Interviewer: What is the target?

Designer: Nexilin, a protein associated with actin in muscle; our sequence may cover just one domain. The binder is an antibody Fv.

Interviewer: The target sequence is: MKSLFMPILSPKTPTIPVSLKQSLDSIYSRSGAPWFKKSLKNTSVVDGEPVRFTVKITGEPKPQVTWWFEGEMLQDSEDYQYIERGETYCLYLPETFPEDEGEYMCKAVNNRGTSASTCILTIESKS

The starting binder is: VH: EVQLVESGGGLVQPGKSLKLSCEASGFTFSKHDMHWVRQAPGRGLESVAYITRKSSSGKYADAVKGRFTVSRDNAKNLLFLQMNILKSEDTAMYYCARPGTFGIYWGQGTMVTVSS VL: DIQMTQSPSSLPASLGDRVTINCQASQDIIYLLNWYQQKPGKAPKLLIYYASKLADGVPSRFSGSGSGRDSSFTISSLESEDIGSYYCQQGKYANLTFGPGTKLEIK

Modelled complex:
Amino acid sequence: MKSLFMPILSPKTPTIPVSLKQSLDSIYSRSGAPWFKKSLKNTSVVDGEPVRFTVKITGEPKPQVTWWFEGEMLQDSEDYQYIERGETYCLYLPETFPEDEGEYMCKAVNNRGTSASTCILTIESKS
Amino acid sequence: EVQLVESGGGLVQPGKSLKLSCEASGFTFSKHDMHWVRQAPGRGLESVAYITRKSSSGKYADAVKGRFTVSRDNAKNLLFLQMNILKSEDTAMYYCARPGTFGIYWGQGTMVTVSS
Amino acid sequence: DIQMTQSPSSLPASLGDRVTINCQASQDIIYLLNWYQQKPGKAPKLLIYYASKLADGVPSRFSGSGSGRDSSFTISSLESEDIGSYYCQQGKYANLTFGPGTKLEIK
Repeated sequence: MKSLFMPILSPKTPTIPVSLKQSLDSIYSRSGAPWFKKSLKNTSVVDGEPVRFTVKITGEPKPQVTWWFEGEMLQDSEDYQYIERGETYCLYLPETFPEDEGEYMCKAVNNRGTSASTCILTIESKS
Repeated sequence: EVQLVESGGGLVQPGKSLKLSCEASGFTFSKHDMHWVRQAPGRGLESVAYITRKSSSGKYADAVKGRFTVSRDNAKNLLFLQMNILKSEDTAMYYCARPGTFGIYWGQGTMVTVSS
Repeated sequence: DIQMTQSPSSLPASLGDRVTINCQASQDIIYLLNWYQQKPGKAPKLLIYYASKLADGVPSRFSGSGSGRDSSFTISSLESEDIGSYYCQQGKYANLTFGPGTKLEIK
């Protein structure tokens, strides 16, 4: 298996979280919803060179993360390496091709909410 | 709109070869992984093979490993399935498929019949 | 390899019945499960995606639920046009994997 974490995609959860406690926490709290401490950035690389997309995401419970290219979820494949360490998540392409140019998205989901970050990868021609 | 059109099916004898083609339109073919799925008469759907958009090696179901080869030509928007050493159990409708956000986009299928 | 199971394999039912089909994956697939209807001689038609979302143009009598390894599909009131085969399909792993199918027949 090339990746230790799998891309996930889930239905959008309600914006009003459900609490197991009998309190007002489920109505007023967004304190567990995923959010990006470090968002994706637009990146340009030369055809054939590697690229690494890095985000930092916090949330409670720990969010499940999926990666998307051009509106389609990336699946387990030899073409991608997925790295997770603590709150840091990376998508690594060891070798890029012109076909890799486009919009990438990282989507984070837990039972408190959903958050996403996007960027554009540009592939420059070889000299 | 996404369109997938399969061709190349037909009647062949066991042990022979056949090459299927799928012509894609309505999307940027080179940016998508592509799949072959088959369905034997009266049976369920079975994934046969897929190939990523980078045209590296394909992946295969156990039943077809070593006999089938998936390939693609991104310049011509074509997906291929080379089927060698055909067996009667390979008799099925073969579909070209592209996974998407809203499920799988399917072609109409092309029928392969392996019979003496 | 991820494996999908589906029950029942055959489901005779009467018009107006509520019918339920179950699907189980051998590994956690979260919400990445689709349901398809297939008529004889036709390609499968998407009914439900992401376990519970109704595809465009699909009647509201169809619904789905579940997460993790277990999912279910329900027709709230069976109509004659609902005859056909139903398949679940996991979308988490690149090797598309289908359940073995449920043949729905009207008595």

Where is the site?

Designer: It spans strand residues including Gln64, Trp68 and Phe69, an acidic loop from Gly71 to Tyr80, and the stretch from Glu95 to Asp100. Target residues have no prefix, while H: and L: mark the binder's heavy and light chains, each numbered sequentially. Every structure, and every gain, loss or tie in binding, is a computational estimate rather than a measurement.

Interviewer: What happens with isoleucine in place of L:Ser52 and glycine in place of L:Tyr93?

Designer: The pair is predicted to weaken binding. L:Ser52 has no steady contact, while the backbone of L:Tyr93 hydrogen-bonds to Gln75. Glycine might loosen that CDR-L3 loop, but the variant has no reliable pose, and neither mutation can be singled out.

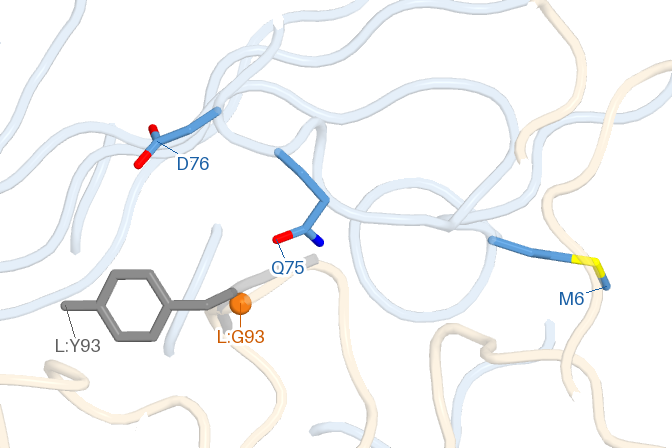
Glycine (orange) in place of L:Tyr93 (gray), with the target's Met6, Gln75 and Asp76 in blue. Only one of the repeated predictions is pictured each time, with dashes for its possible hydrogen bonds; the text goes by what most predictions agree on, which may be fewer bonds.

Interviewer: And tyrosine in place of H:Lys31, with valine in place of L:Lys53?

Designer: Weaker binding is predicted. H:Lys31, in CDR-H1, rests against Phe69 and hydrogen-bonds to the Glu101 backbone; L:Lys53 makes no lasting contact. Removing two positive charges may hurt against an acidic site, though the variant's placement is uncertain.

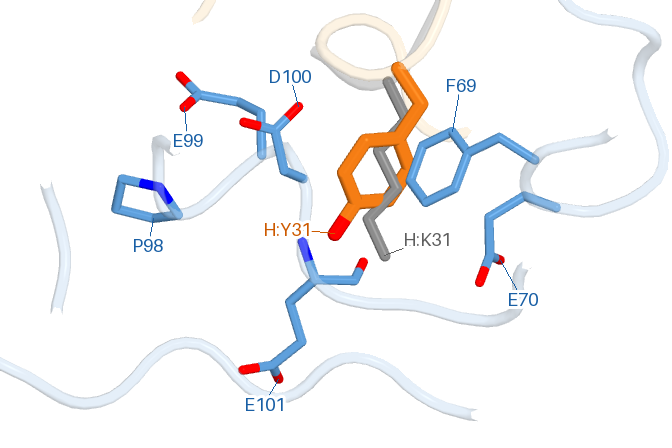
Tyrosine in place of H:Lys31, overlaid on the earlier pose near Phe69 and Glu101.

Interviewer: What about isoleucine in place of H:Lys31, alone?

Designer: That is also predicted to weaken binding, and no dependable pose emerges. Isoleucine could cover Phe69, but its side chain cannot donate the hydrogen bond to Glu101, which may matter in this arrangement.

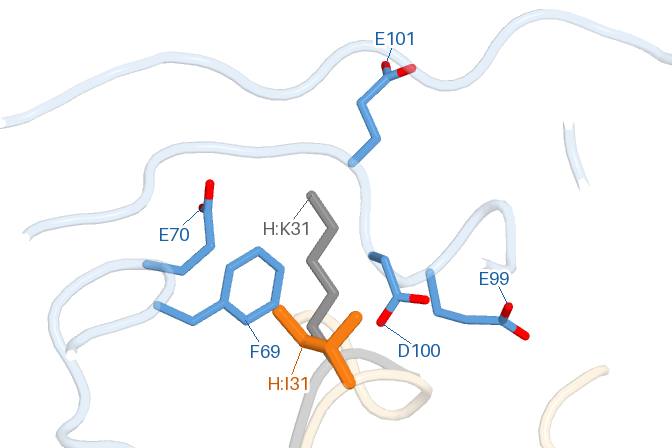
Isoleucine in place of H:Lys31, overlaid on the earlier pose near Phe69 and Glu101.

Interviewer: Tyrosine in place of H:Arg53?

Designer: It is expected to weaken binding. This CDR-H2 arginine lies against Phe69 and Tyr80, hydrogen-bonds to Tyr80 and forms a salt bridge with Asp100. The new pose is unresolved, but losing the charge is a plausible cause.

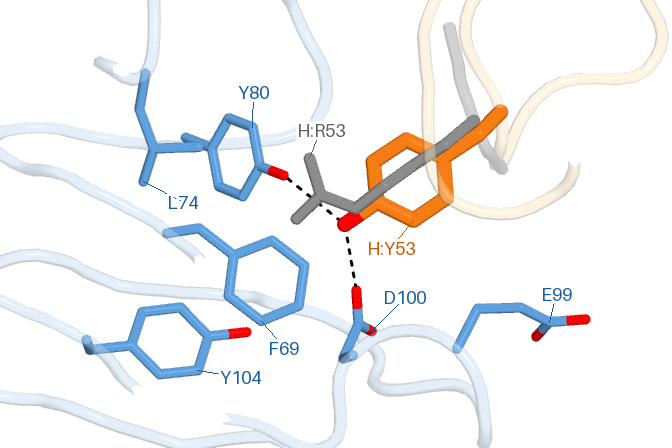
Tyrosine in place of H:Arg53, with Phe69, Tyr80 and Asp100.

Interviewer: How does phenylalanine in place of L:Leu32 fare?

Designer: Predicted binding weakens. The CDR-L1 leucine makes a hydrophobic contact with Met73. A larger, rigid ring may not fit there, although the variant cannot be placed well enough to tell.

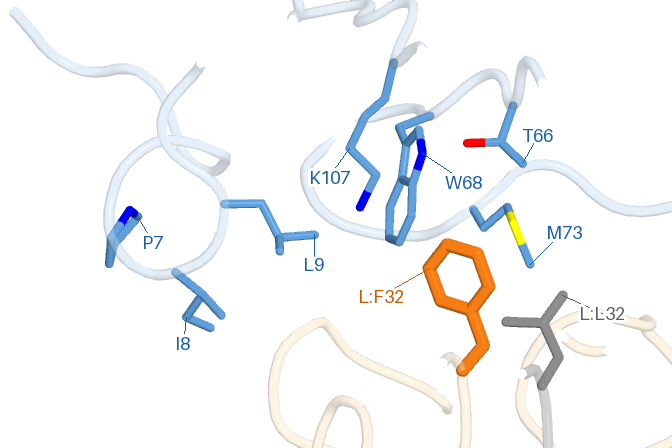
Phenylalanine in place of L:Leu32, with Thr66, Trp68 and Met73.

Interviewer: And methionine in place of its neighbor, L:Tyr31?

Designer: This mutation is predicted to weaken binding. The tyrosine has no consistent target contact and the variant no trustworthy pose, so the contacts leave this unexplained.

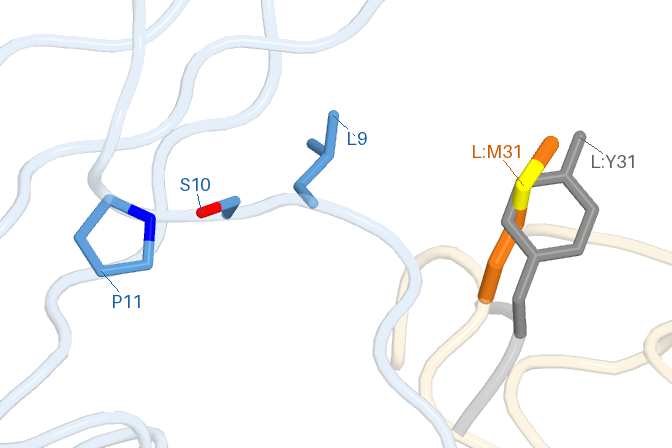
Methionine in place of L:Tyr31, with Leu9, Ser10 and Pro11.

Interviewer: What does glycine in place of H:Ser30 do?

Designer: It is predicted to leave binding about the same. Serine and glycine both just graze Glu99, so there seems little to lose. H:Lys31 gains contact with Glu99, but the starting design remains the running best.

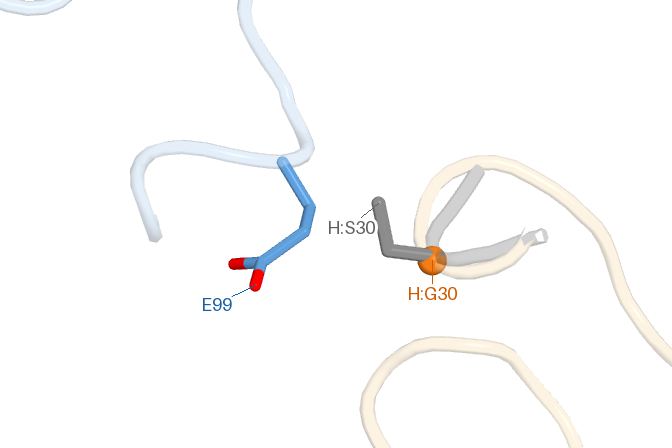
Glycine in place of H:Ser30, with Glu99.

Interviewer: Proline in place of H:Asp33?

Designer: That is predicted to strengthen binding greatly, and it becomes the running best. The aspartate has no steady contact, and proline only brushes Ser77, Asp79 and Tyr80. Removing a negative charge beside an acidic loop may help, as may stiffening CDR-H1.

The pose also shifts. H:Lys31 exchanges its Glu101 bond for one from its own backbone to Tyr80, and settles against Glu99. H:Thr52 loses its hydrogen bond to Asp79 but meets Glu78, while H:His32 leaves Glu72.

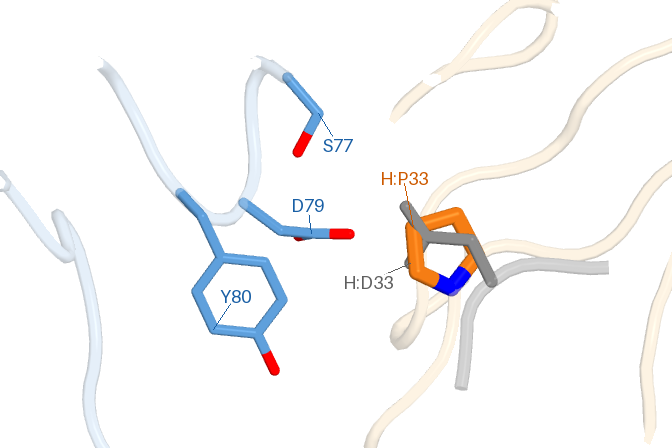
Proline in place of H:Asp33, with the old binder overlaid on the new pose beside Ser77, Asp79 and Tyr80.

Interviewer: On that background, what about tyrosine in place of H:Arg53?

Designer: It is predicted to weaken binding severely, leaving no credible pose. The arginine now forms salt bridges with Asp79 and Asp100, hydrogen-bonds to Tyr80 and the Glu95 backbone, and lies against Phe97. A neutral ring probably cannot sustain that network.

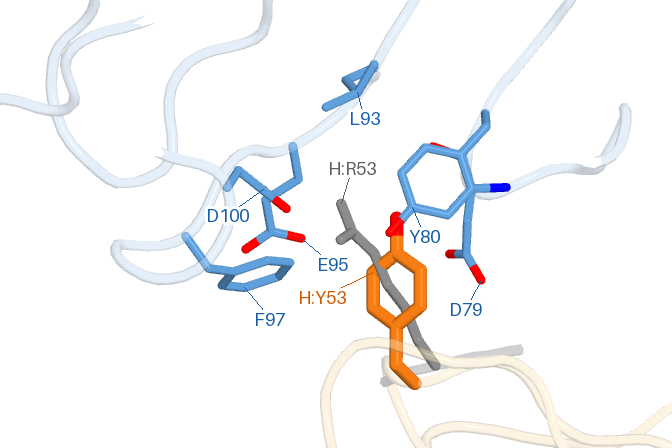
Tyrosine in place of H:Arg53, overlaid on the earlier pose near Asp79, Tyr80 and Asp100.

Interviewer: Lysine in place of H:Tyr50, together with isoleucine in place of H:Lys54?

Designer: Together they weaken predicted binding sharply. In CDR-H2, H:Tyr50 skims Ser77 and Glu78, while H:Lys54 leans on Phe97 and pairs with Glu99. Isoleucine cannot make that salt bridge, but with two mutations and an uncertain pose, the cause stays open.

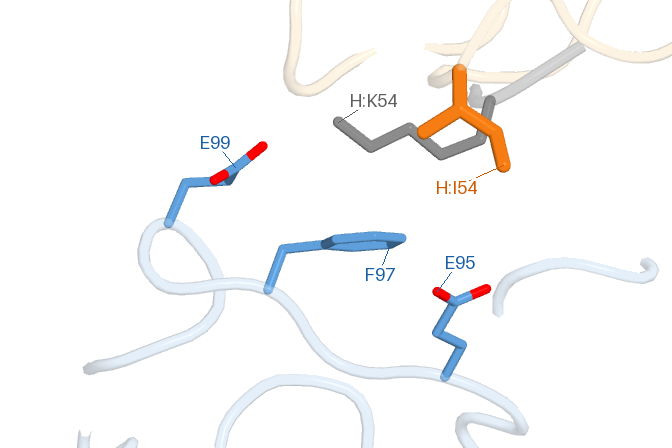
Isoleucine in place of H:Lys54, overlaid on the earlier pose near Glu95, Phe97 and Glu99.

Interviewer: What about phenylalanine in place of L:Tyr31?

Designer: Binding is predicted to weaken greatly, with no settled pose. The tyrosine now rests on Gln64 and Val109. Phenylalanine, like methionine earlier, lacks its hydroxyl, so that group may matter, though no hydrogen bond to the target accounts for it.

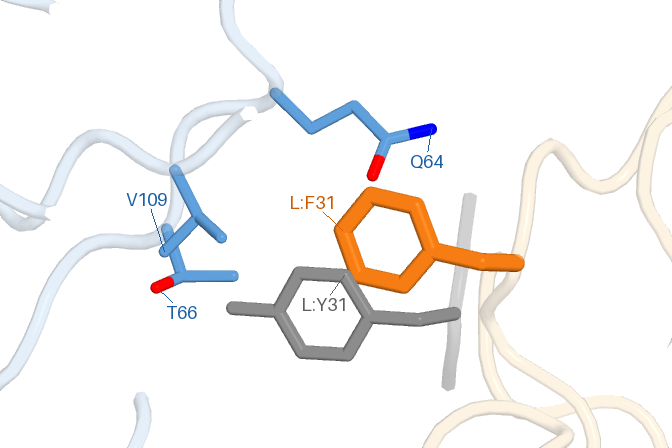
Phenylalanine in place of L:Tyr31, overlaid on the earlier pose near Gln64, Thr66 and Val109.

Interviewer: And arginine in place of L:Ile30?

Designer: The prediction is much weaker binding. The isoleucine sits against Gln64, away from the acidic loop, where a long, charged side chain may lack a partner. That is tentative, since the variant has no firm placement.

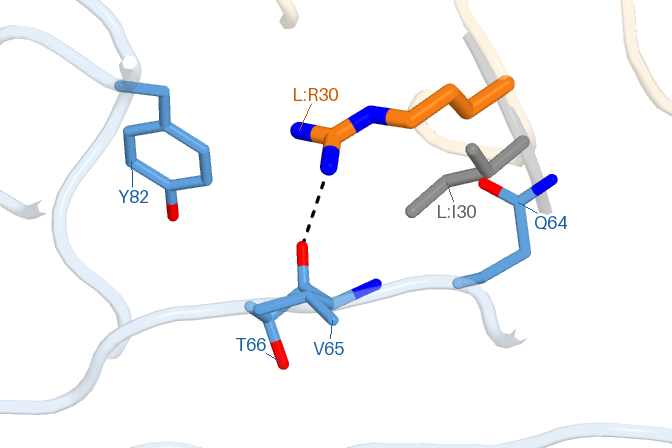
Arginine in place of L:Ile30, with Gln64, Val65 and Thr66.

Interviewer: Isoleucine in place of H:Arg53, plus tyrosine in place of L:Lys92?

Designer: This combination is predicted to weaken binding drastically, and its pose is unreliable. Isoleucine cannot supply the arginine's salt bridges, which fits the tyrosine results at that position. However, L:Lys92 shares a backbone-to-backbone hydrogen bond with Asp76, and its replacement could contribute too.

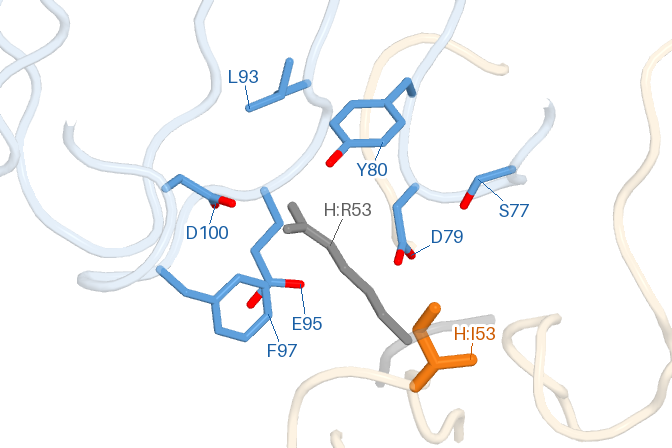
Isoleucine in place of H:Arg53, with Asp79, Tyr80, Phe97 and Asp100.

Interviewer: How does isoleucine in place of H:Lys31 fare with H:Pro33 present?

Designer: Here it is predicted to strengthen binding, giving a new running best. Isoleucine keeps the contacts with Phe69 and Glu99 and the backbone bond to Tyr80. Elsewhere, H:Lys54 gains contact with Glu95 and L:Tyr50 loses Trp68.

The same mutation weakens predicted binding in the starting design, where lysine bonds to Glu101. With that bond already gone, a hydrophobic side chain probably suits Phe69 better.

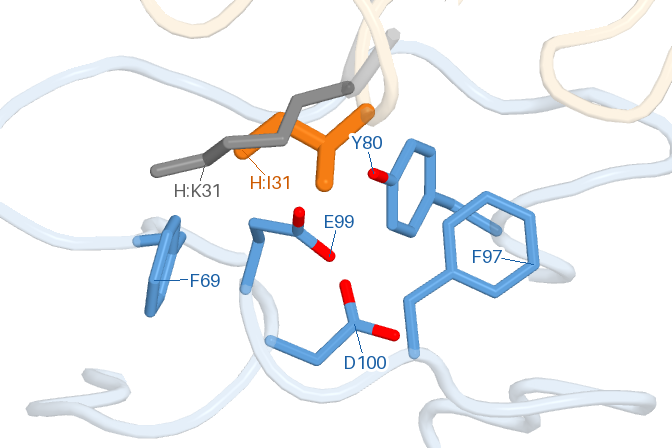
Isoleucine in place of H:Lys31, with Phe69, Tyr80 and Glu99.

Interviewer: What about isoleucine in place of H:Thr101?

Designer: It is predicted to weaken binding substantially. The CDR-H3 threonine lightly touches Gly71, Glu72 and Met73. Isoleucine presses on Glu72, possibly covering polar groups it cannot bond with. New hydrogen bonds, from L:Asp28 to Gln64 and from the L:Tyr93 backbone to Gln75, apparently do not compensate.

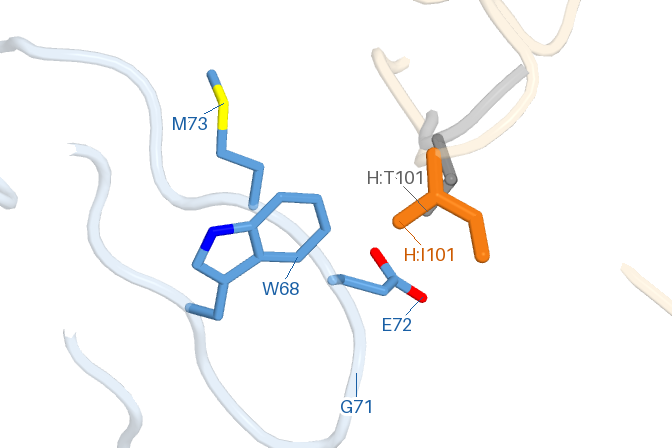
Isoleucine in place of H:Thr101, with Gly71, Glu72 and Met73.

Interviewer: And asparagine in place of H:Thr101, with alanine in place of L:Gly91?

Designer: The pair is predicted to strengthen binding and becomes the running best. Asparagine contacts Glu72 and hydrogen-bonds to the backbones of Gly71 and Met73, which isoleucine's side chain cannot do. Alanine retains glycine's backbone bond to Gln75 and may steady CDR-L3. Neither appears alone, so the credit cannot be divided.

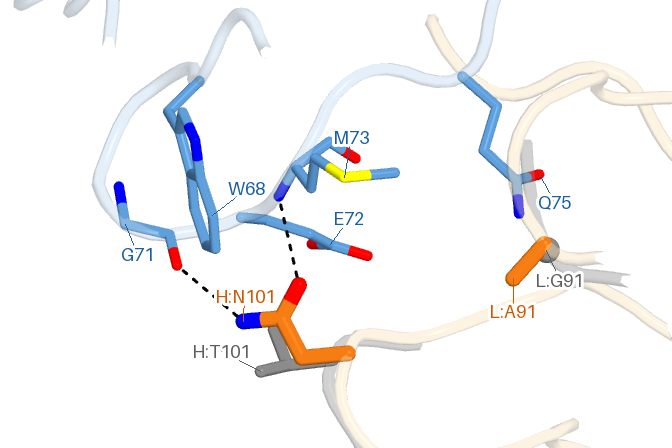
Asparagine in place of H:Thr101 and alanine in place of L:Gly91, with Gly71, Met73 and Gln75.

Interviewer: Isoleucine in place of H:Ser30?

Designer: Stronger binding is predicted, and the mutation is kept. Serine by now touches Phe97; isoleucine reaches both Phe97 and Glu99. The added nonpolar surface, which glycine would not offer, seems to outweigh H:Arg53 losing its salt bridge with Asp79.

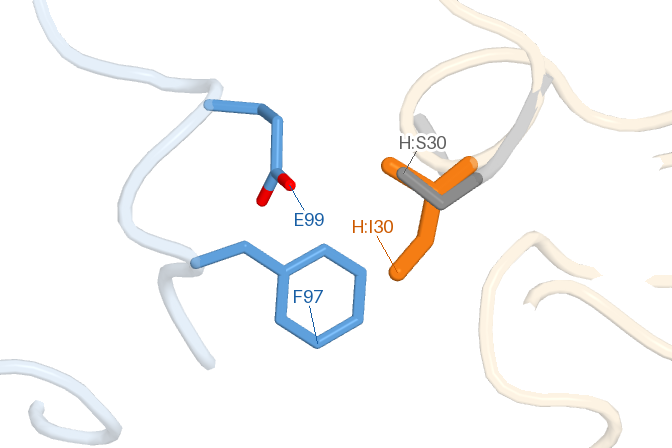
Isoleucine in place of H:Ser30, with Phe97 and Glu99.

Interviewer: Which design is best overall?

Designer: That last variant, carrying H:Ile30, H:Ile31, H:Pro33, H:Asn101 and L:Ala91. It is predicted to bind far more strongly than the start, with a confidently modelled interface.

Its sequence is: VH: EVQLVESGGGLVQPGKSLKLSCEASGFTFIIHPMHWVRQAPGRGLESVAYITRKSSSGKYADAVKGRFTVSRDNAKNLLFLQMNILKSEDTAMYYCARPGNFGIYWGQGTMVTVSS VL: DIQMTQSPSSLPASLGDRVTINCQASQDIIYLLNWYQQKPGKAPKLLIYYASKLADGVPSRFSGSGSGRDSSFTISSLESEDIGSYYCQQAKYANLTFGPGTKLEIK

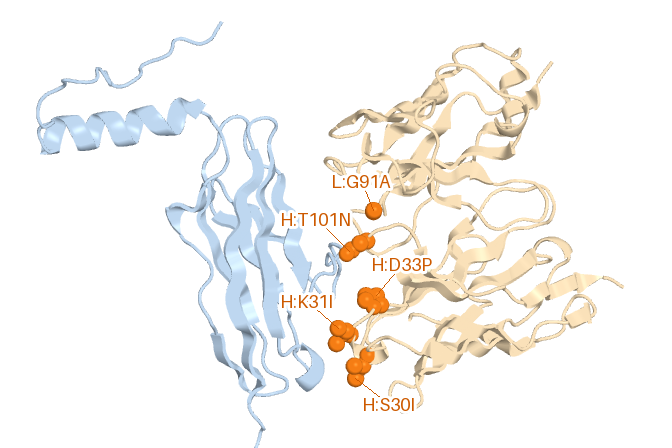
The final complex, with the target pale blue, the binder pale orange and side chains that differ from the start as orange spheres.

Interviewer: So what does this target want from a binder?

Designer: The predictions favor positive charges with acidic partners: H:Arg53 with Asp100, H:Lys54 with Glu95 and H:Arg98 with Glu72. Beside them, they favor proline over aspartate at H:33 and, in the resulting pose, isoleucines at H:30 and H:31 against Phe97 and Phe69.

Along the target's loop, they favor hydrogen bonding, through a polar side chain at H:101 facing the Gly71 and Met73 backbones, and through the CDR-L3 backbone facing Gln75 and Asp76. L:Ile30, L:Tyr31 and L:Leu32 are best retained against Gln64, Thr66 and Met73.

They argue against neutral replacements for H:Arg53, a hydrophobic side chain at H:101, arginine at L:30, phenylalanine or methionine at L:31, and an aromatic ring at L:32.